Side-chain preferences of a minibinder against a Butyricimonas sigma-70 factor

The binder covers a helical surface of the RNA polymerase sigma-70 factor from Butyricimonas, where an acidic stretch borders a hydrophobic patch rich in leucine. All structures and outcomes are computed rather than measured, with binding judged from the interfaces of predicted complexes.

The target sequence, possibly a single domain: MIFVTRFILSDENFIAKLHFGEESIFKKIFKQFYLPIRSFASRFVKDNDIAEDIVQDVFLQMWEKRLMFATLSEIKSYLYTCVRNACLDHLKHERIKQKHEIYVQTFVSPEEEQEYILEEEVDALIHNAIGHLSRQAQKIVIMTMNGDSNIEIAQKLNITVNTVKSTKLKAYQVLRKRLRNVQWLLALLLT

The starting binder, of 63 residues: PSLRQQNKEQVQIFLEAYGAGDVDKAAEALRKAKETQAQMGTPFGIPILRLMTYFVLLKRAEQ

Predicted starting complex, target first:
């Protein structure tokens, strides 16, 4: 089970709505997985138009086969597997056109591929969590991540140290809530 | 061990220390993981390091 997806698609009738073909469910799946899936495809295929075509085709295939899925985890696995396979098929085709010249791509072992998928999802989760912050809070959090002290942040943003501290407190409350269930994701890396 | 395996070992140390409430030990594991990632010359592991950094920041803000 992919625990990350529980935060975004928590409708208790989600699978039933998917099977009935409700377009709103397709949009939710697309919004959740498009960026990580598209980023994953780029690891295999350099041509942006081809990668985009592959990703779009895979989402359409998922939708056409929607009755086959009982869980969101199955949908996620389908999306990554199909994109990987379509990208690899494209690379094999390009090698033949290049008349036996082997073009080196980032082919990884199944274990390393799974770790890379996890990292793309972690990156998407972090980006989404930060997106719930005001723009100023985003700047302050990012500067803190880069090692700036409250005094340095206050000077760079031309605000008071007290404003930095209060903004951090509010931002951390939001981040704590949004990232609360992600600790187990790191444990999956260890399995 | 590979650089990826070394990072996994530091993630293990991080999770054990963080779960036990030992934020300083968790931060040390994070620092070592950052050193290992810097040697890799690729962006592999950066999202994991960012998440670990957020956890340390959030835990320290509670104290």
């Amino acid at each position: 089970m992919i625990f990350v997806t529980r935060f975004i698609l928590s409708d208790e009738n989600f699978i039933a709505k998917l099977h009935f073909g409700e377009e709103s469910i397709f949009k939710k799946i697309f919004k959740q997985f498009y960026l990580p899936i598209r980023s994953f495809a780029s690891r295999f295929v350099k041509d942006n138009d081809i990668a985009e075509d592959i990703v779009q085709d895979v989402f359409l295939q998922m939708w056409e086969k929607r009755l086959m899925f009982a869980t969101l985890s199955e949908i996620k696995s389908y999306l990554y597997t199909c994109v990987r396979n379509a990208c690899l098929d494209h690379l094999k085709h390009e090698r033949i056109k290049q008349k036996h010249e082997i073009y080196v791509q980032t082919f990884v072992s199944p274990e390393e591929e799974q770790e890379y998928i996890l990292e793309e999802e972690v990156d998407a989760l972090i980006h989404n969590a930060i997106g719930h912050l005001s723009r100023q809070a985003q700047k302050i959090v990012i500067m803190t991540m880069n090692g700036d002290s409250n005094i340095e942040i206050a000077q760079k943003l031309n605000i008071t140290v007290n404003t930095v501290k209060s903004t951090k407190l509010k931002a951390y409350q939001v981040l704590r809530k949004r990232l609360r269930n992600v600790q187990w994701l790191l444990a999956l890396l260890l399995t | 061990p590979s650089l990826r395996q070394q990072n996994k070992e530091q993630v293990q140390i991080f999770l054990e220390a963080y779960g036990a409430g030992d934020v300083d030990k968790a931060a040390e594991a994070l620092r070592k993981a950052k050193e290992t990632q810097a040697q890799m010359g690729t962006p592999f592991g950066i999202p994991i390091l960012r998440l670990m950094t957020y956890f340390v920041l959030l835990k320290r803000a509670e104290q």

Binder helix 1 reaches from target E111, E112 and E115 to L186 and L190, while a binder loop crosses target E119. Helix 3 lies along target V122, I126, M145, L175 and L179. Residues numbered above 100 always belong to the target, and substitutions to the binder. Each variant is built on and compared with the incumbent, the best design so far.

(1) L57F is likely to be detrimental to binding, relative to the starting design. L57 rests against target T144 and M145, whereas the variant cannot be placed reliably on the target. A rigid ring may fit poorly where leucine sits.

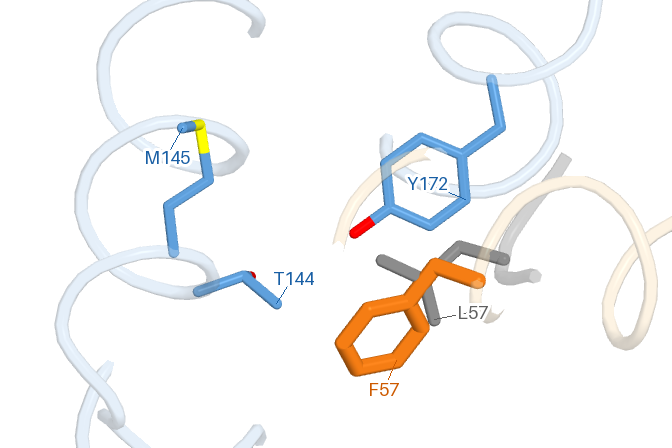
L57F beside target T144, M145 and Y172, with the old side chain in gray, the new in orange and target residues in blue. These views use one predicted model apiece and draw its polar contacts as dashes; the text goes by what most predictions agree on, which may be fewer bonds.

(2) Against the incumbent, the variant with R4Y and Y18N ranks lower for predicted binding. R4 forms a salt bridge with target E115 and touches E112, and Y18 lies against Q183. The new binding arrangement is uncertain, and losing either the charge or the ring at 18 could be responsible.

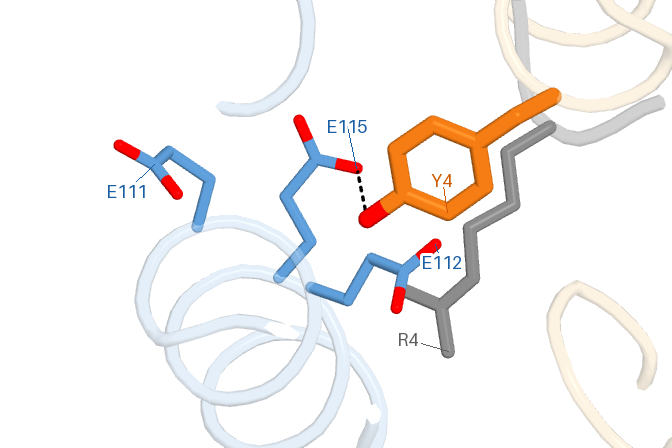
R4Y with target E111, E112 and E115.

(3) Following R4A and G45M, the complex is predicted to be less stable. Alanine cannot keep the salt bridge to target E115, and methionine may distort the loop where the G45 backbone hydrogen-bonds to E119. No dependable model emerges, and the two effects cannot be separated.

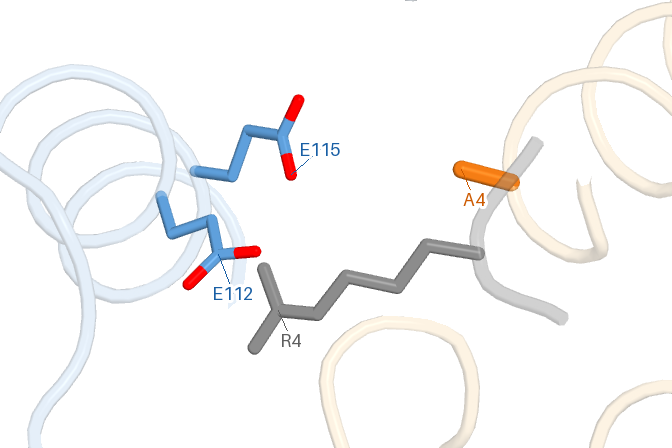
R4A with target E112 and E115.

(4) Variant Q12Y gives roughly unchanged predicted affinity and is not kept. Tyrosine meets target L190 as glutamine does, while binder R50 shifts from M145 to I126. The ring appears to add little here.

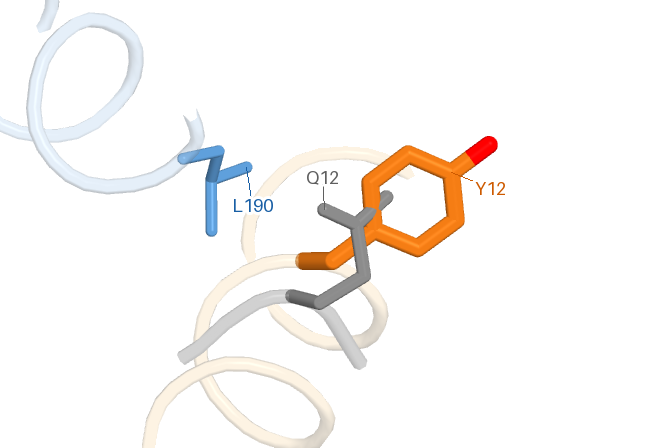
Q12Y beside target L190.

(5) F55H is expected to weaken binding relative to the incumbent. F55 lies against target Q183 and L186, but the variant has no well-defined placement. The smaller, more polar histidine is plausibly a poorer partner for the target leucine.

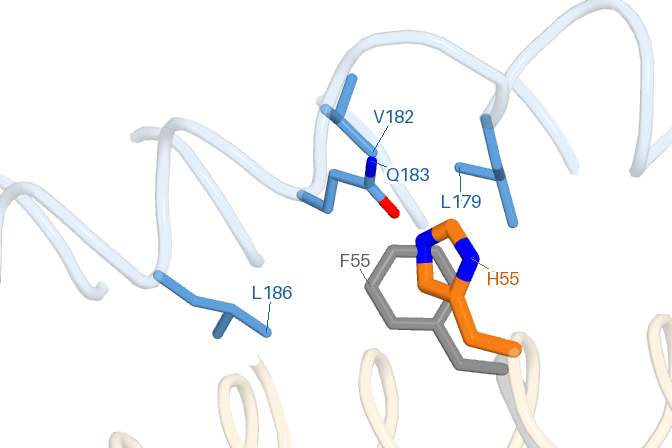
F55H among target L179, V182, Q183 and L186.

(6) Compared with the incumbent, the Y54L variant ranks far higher for predicted binding and is carried forward. Tyrosine contacts target I126, I130, V141, M145, L175 and L179. Leucine keeps only I126, M145 and L179, and binder L15 gains contact with L190. A compact aliphatic side chain may let the helix settle into this hydrophobic site better than a ring does, despite reaching fewer residues.

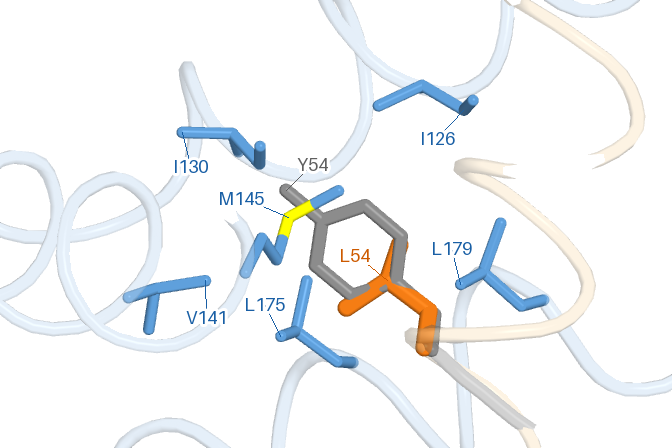
Y54L among target I126, I130, V141, M145, L175 and L179.

(7) With P47I and E62W, the modelled complex is far less stable. P47 sits against target E119, V122 and D123, while E62 only grazes R176 in the incumbent. The variant's contacts cannot be assigned with confidence. Losing proline may disturb the start of helix 3, although the bulky tryptophan could also contribute.

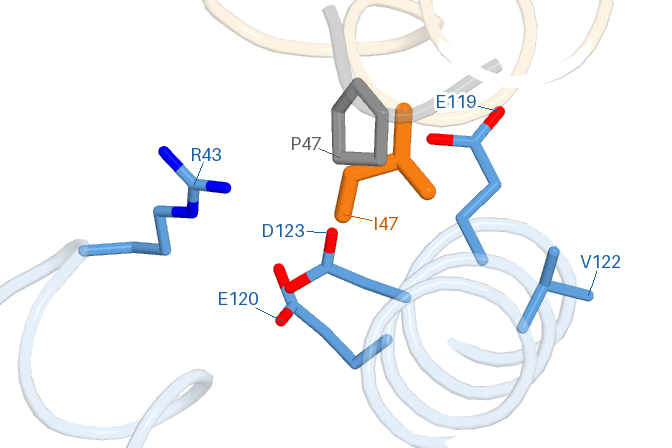
P47I with target R43, E119, E120, V122 and D123.

(8) Combining Q12R and P43G brings a gain in predicted affinity, and both join Y54L in the incumbent. Position 12 still meets target L190, position 43 still only brushes E119, and binder L15 loses its L190 contact. These contacts do not explain the gain. Added positive charge may suit the acidic target surface, or glycine may relax the loop.

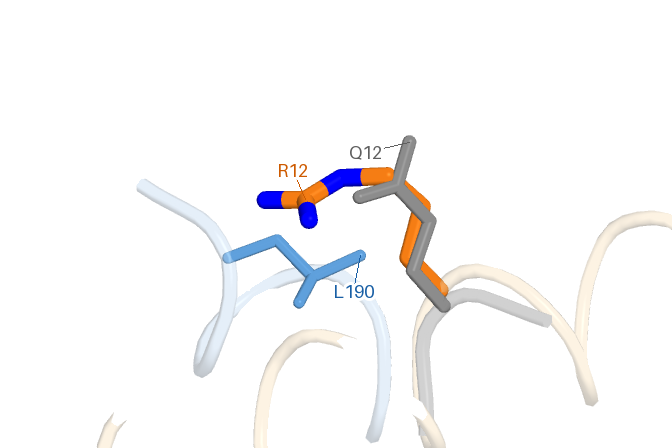
Q12R beside target L190.

(9) F14M with F44Y is likely to impair binding relative to the incumbent. Methionine gives up the contact of F14 with target L186, while tyrosine at 44 remains against E115 and E119. Binder R12 also loses L190, and I48 loses E119 and L186. Packing seems to loosen, though neither substitution can be blamed alone.

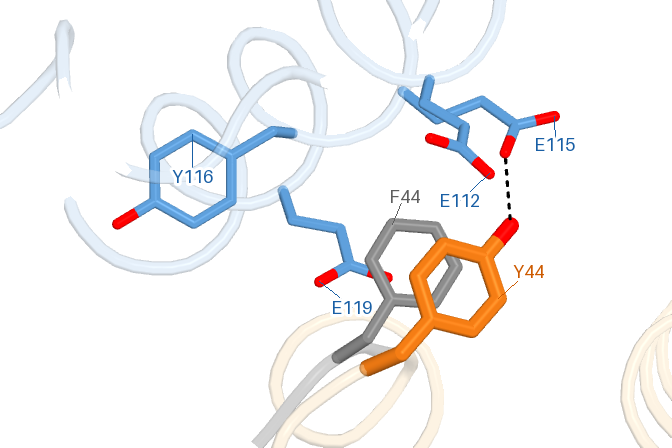
F44Y with target E112, E115, Y116 and E119.

(10) Set against the incumbent, the G19D variant ranks about equally for predicted binding and is not retained. Neither residue has a lasting target contact, which is consistent with the outcome, although binder L51 picks up target V182.

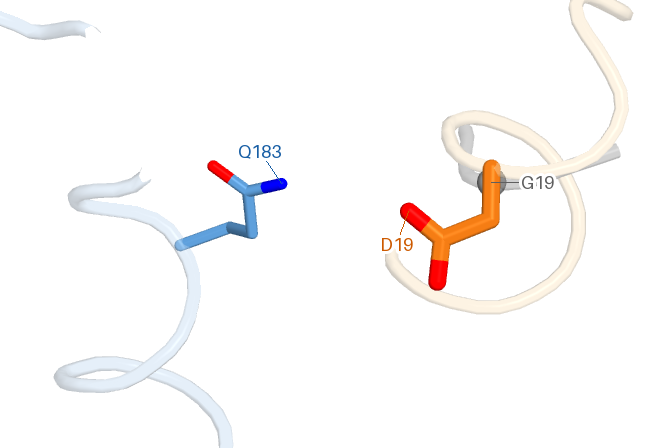
G19D with target Q183.

(11) Following Y18R and P47T, the complex is predicted to be far less stable. R18 still meets target Q183, and T47 keeps V122 and D123 while hydrogen-bonding to E119 through both backbone and side chain. Binder L58 gains packing against R176, but R50 loses its salt bridge to D123 and L54 loses I126. The new hydrogen bonds apparently fail to offset a poorer seating of helix 3, to which either substitution may contribute.

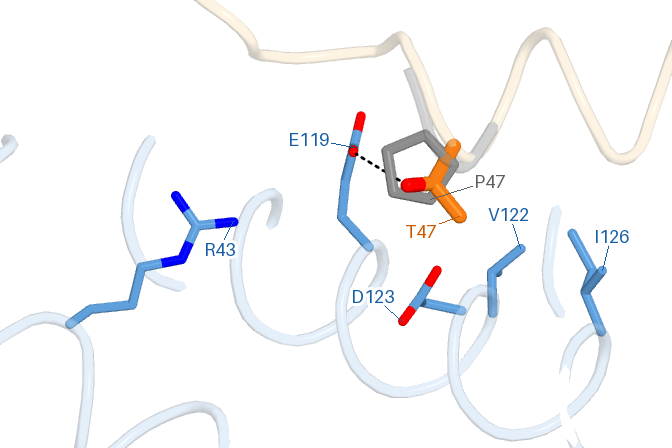
P47T with target R43, E119, V122, D123 and I126.

(12) Variant N7F yields higher predicted affinity and becomes the incumbent. Asparagine has no persistent partner on the target, whereas phenylalanine reaches L189. Binder F44 now meets L189 too, although I48 loses V122. The ring probably helps close a hydrophobic cluster around this target leucine.

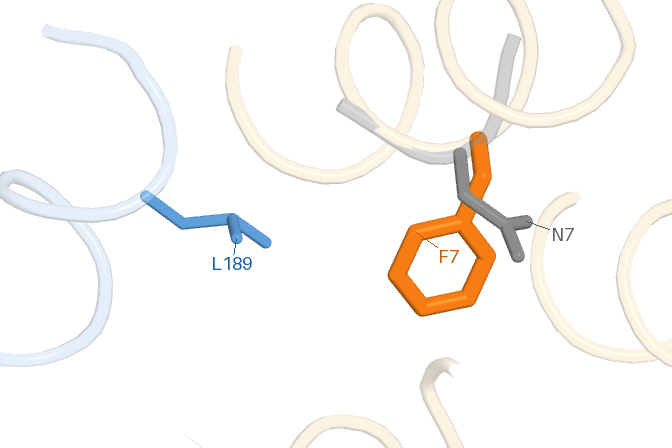
N7F beside target L189.

(13) V11Y is predicted to be unfavorable for binding, relative to the incumbent. Valine touches target L190. Tyrosine keeps that contact, adds L189 and hydrogen-bonds to the L186 backbone, but binder F7, K8 and F44 all lose L189. The larger residue seems to gain its contacts by displacing its neighbors.

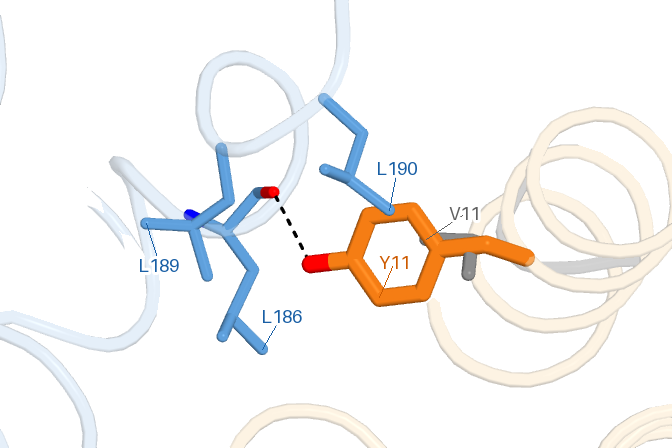
V11Y with target L186, L189 and L190.

(14) Benchmarked against the incumbent, the L54F variant ranks far lower for predicted binding. Phenylalanine adds target I130, V141 and L175 to the contacts of leucine, reproducing the footprint of the original tyrosine. Since both rings fare much worse than leucine, aromatic bulk or shape is a likelier cause than the tyrosine hydroxyl.

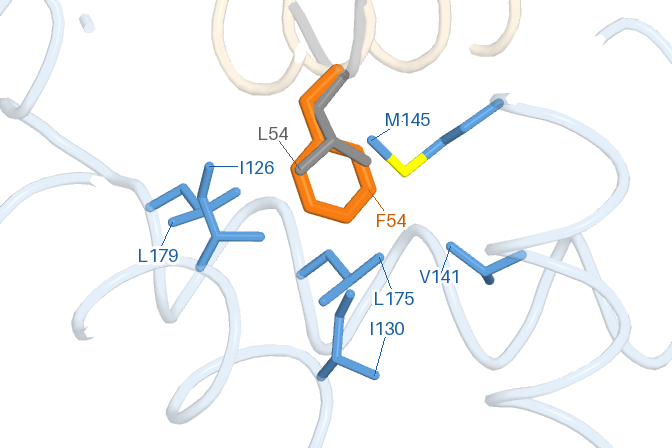
L54F among target I126, I130, V141, M145, L175 and L179.

(15) After G19D, now made in the design carrying F7, the modelled complex is about equally stable, and the incumbent stands. Glycine makes no regular contact and aspartate only skims target Q183, again suggesting a peripheral position.

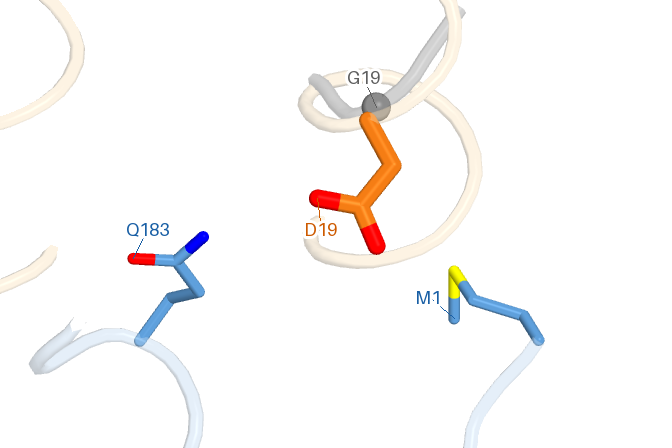
G19D with target M1 and Q183.

(16) Variant R12I shows a loss of predicted affinity. Isoleucine preserves the contact with target L190, yet binder R4 loses its packing against E112, F7 against L189 and L54 against I126. Glutamine, tyrosine and arginine all have polar ends and no branch near the backbone, so the shape or nonpolar character of isoleucine may shift helix 1. Loss of charge may also matter.

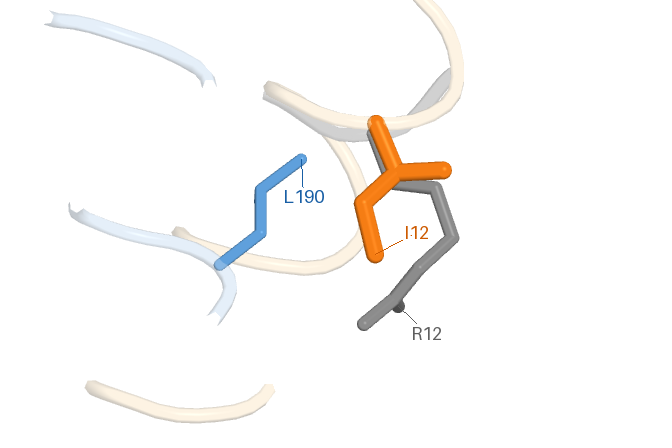
R12I beside target L190.

(17) K8R with L58F is expected to reduce binding relative to the incumbent. Arginine keeps the salt bridge to target E115, loses that to E111, and trades packing against L189 for a hydrogen bond to its backbone. F58 retains the contacts of leucine with Y172, L175 and R176 and adds packing against R176 and L179, while binder L57 gains Y172. However, binder R4 loses E112, and F7 and F44 lose L189. These losses may outweigh the gains along helix 3, but neither substitution is tested alone.

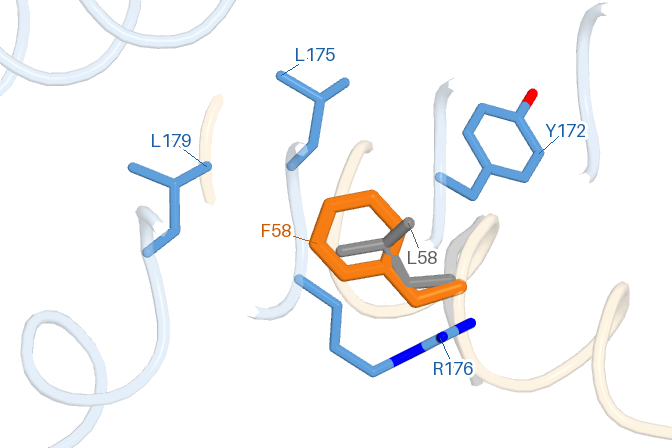
L58F with target Y172, L175, R176 and L179.

The best design is variant 12, which carries N7F, Q12R, P43G and Y54L. It ranks far above the start for predicted binding, and its interface is modelled with confidence.

Its sequence: PSLRQQFKEQVRIFLEAYGAGDVDKAAEALRKAKETQAQMGTGFGIPILRLMTLFVLLKRAEQ

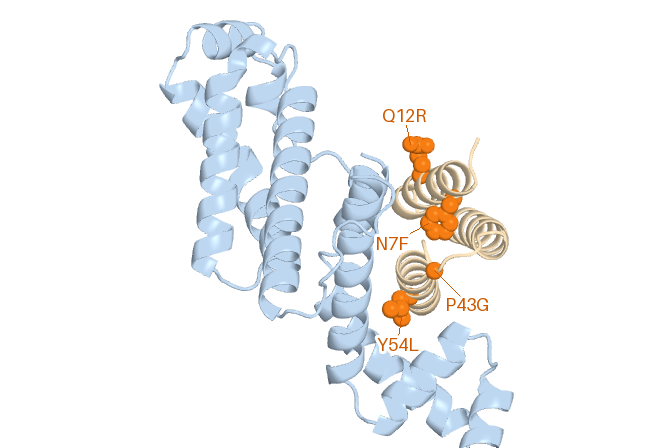
The final complex, with the target in pale blue, the binder in pale orange and side chains that differ from the start as orange spheres.

On this target, the predictions favor a largely aliphatic face on binder helix 3. The clearest preference is for leucine at 54, against target I126, M145 and L179, with L51, F55, L57 and L58 extending the hydrophobic contact. A second cluster gathers binder F7, K8, F44 and I48 around target L189, while V11, F14 and L15 cover L186, A187 and L190. It benefits from phenylalanine at 7 and appears to need a small residue at 11.

Along the acidic stretch, the favored design has R4 and K8 as salt-bridge partners, the G45 backbone bonded to target E119, and proline at 47, although these positions are varied only in paired substitutions. Arginine is preferred to isoleucine at 12, and position 19 accepts glycine or aspartate. The predictions argue against aromatic rings at 11, 54 and 57, against histidine at 55, and more generally against side chains that add contacts of their own at the expense of the surrounding packing.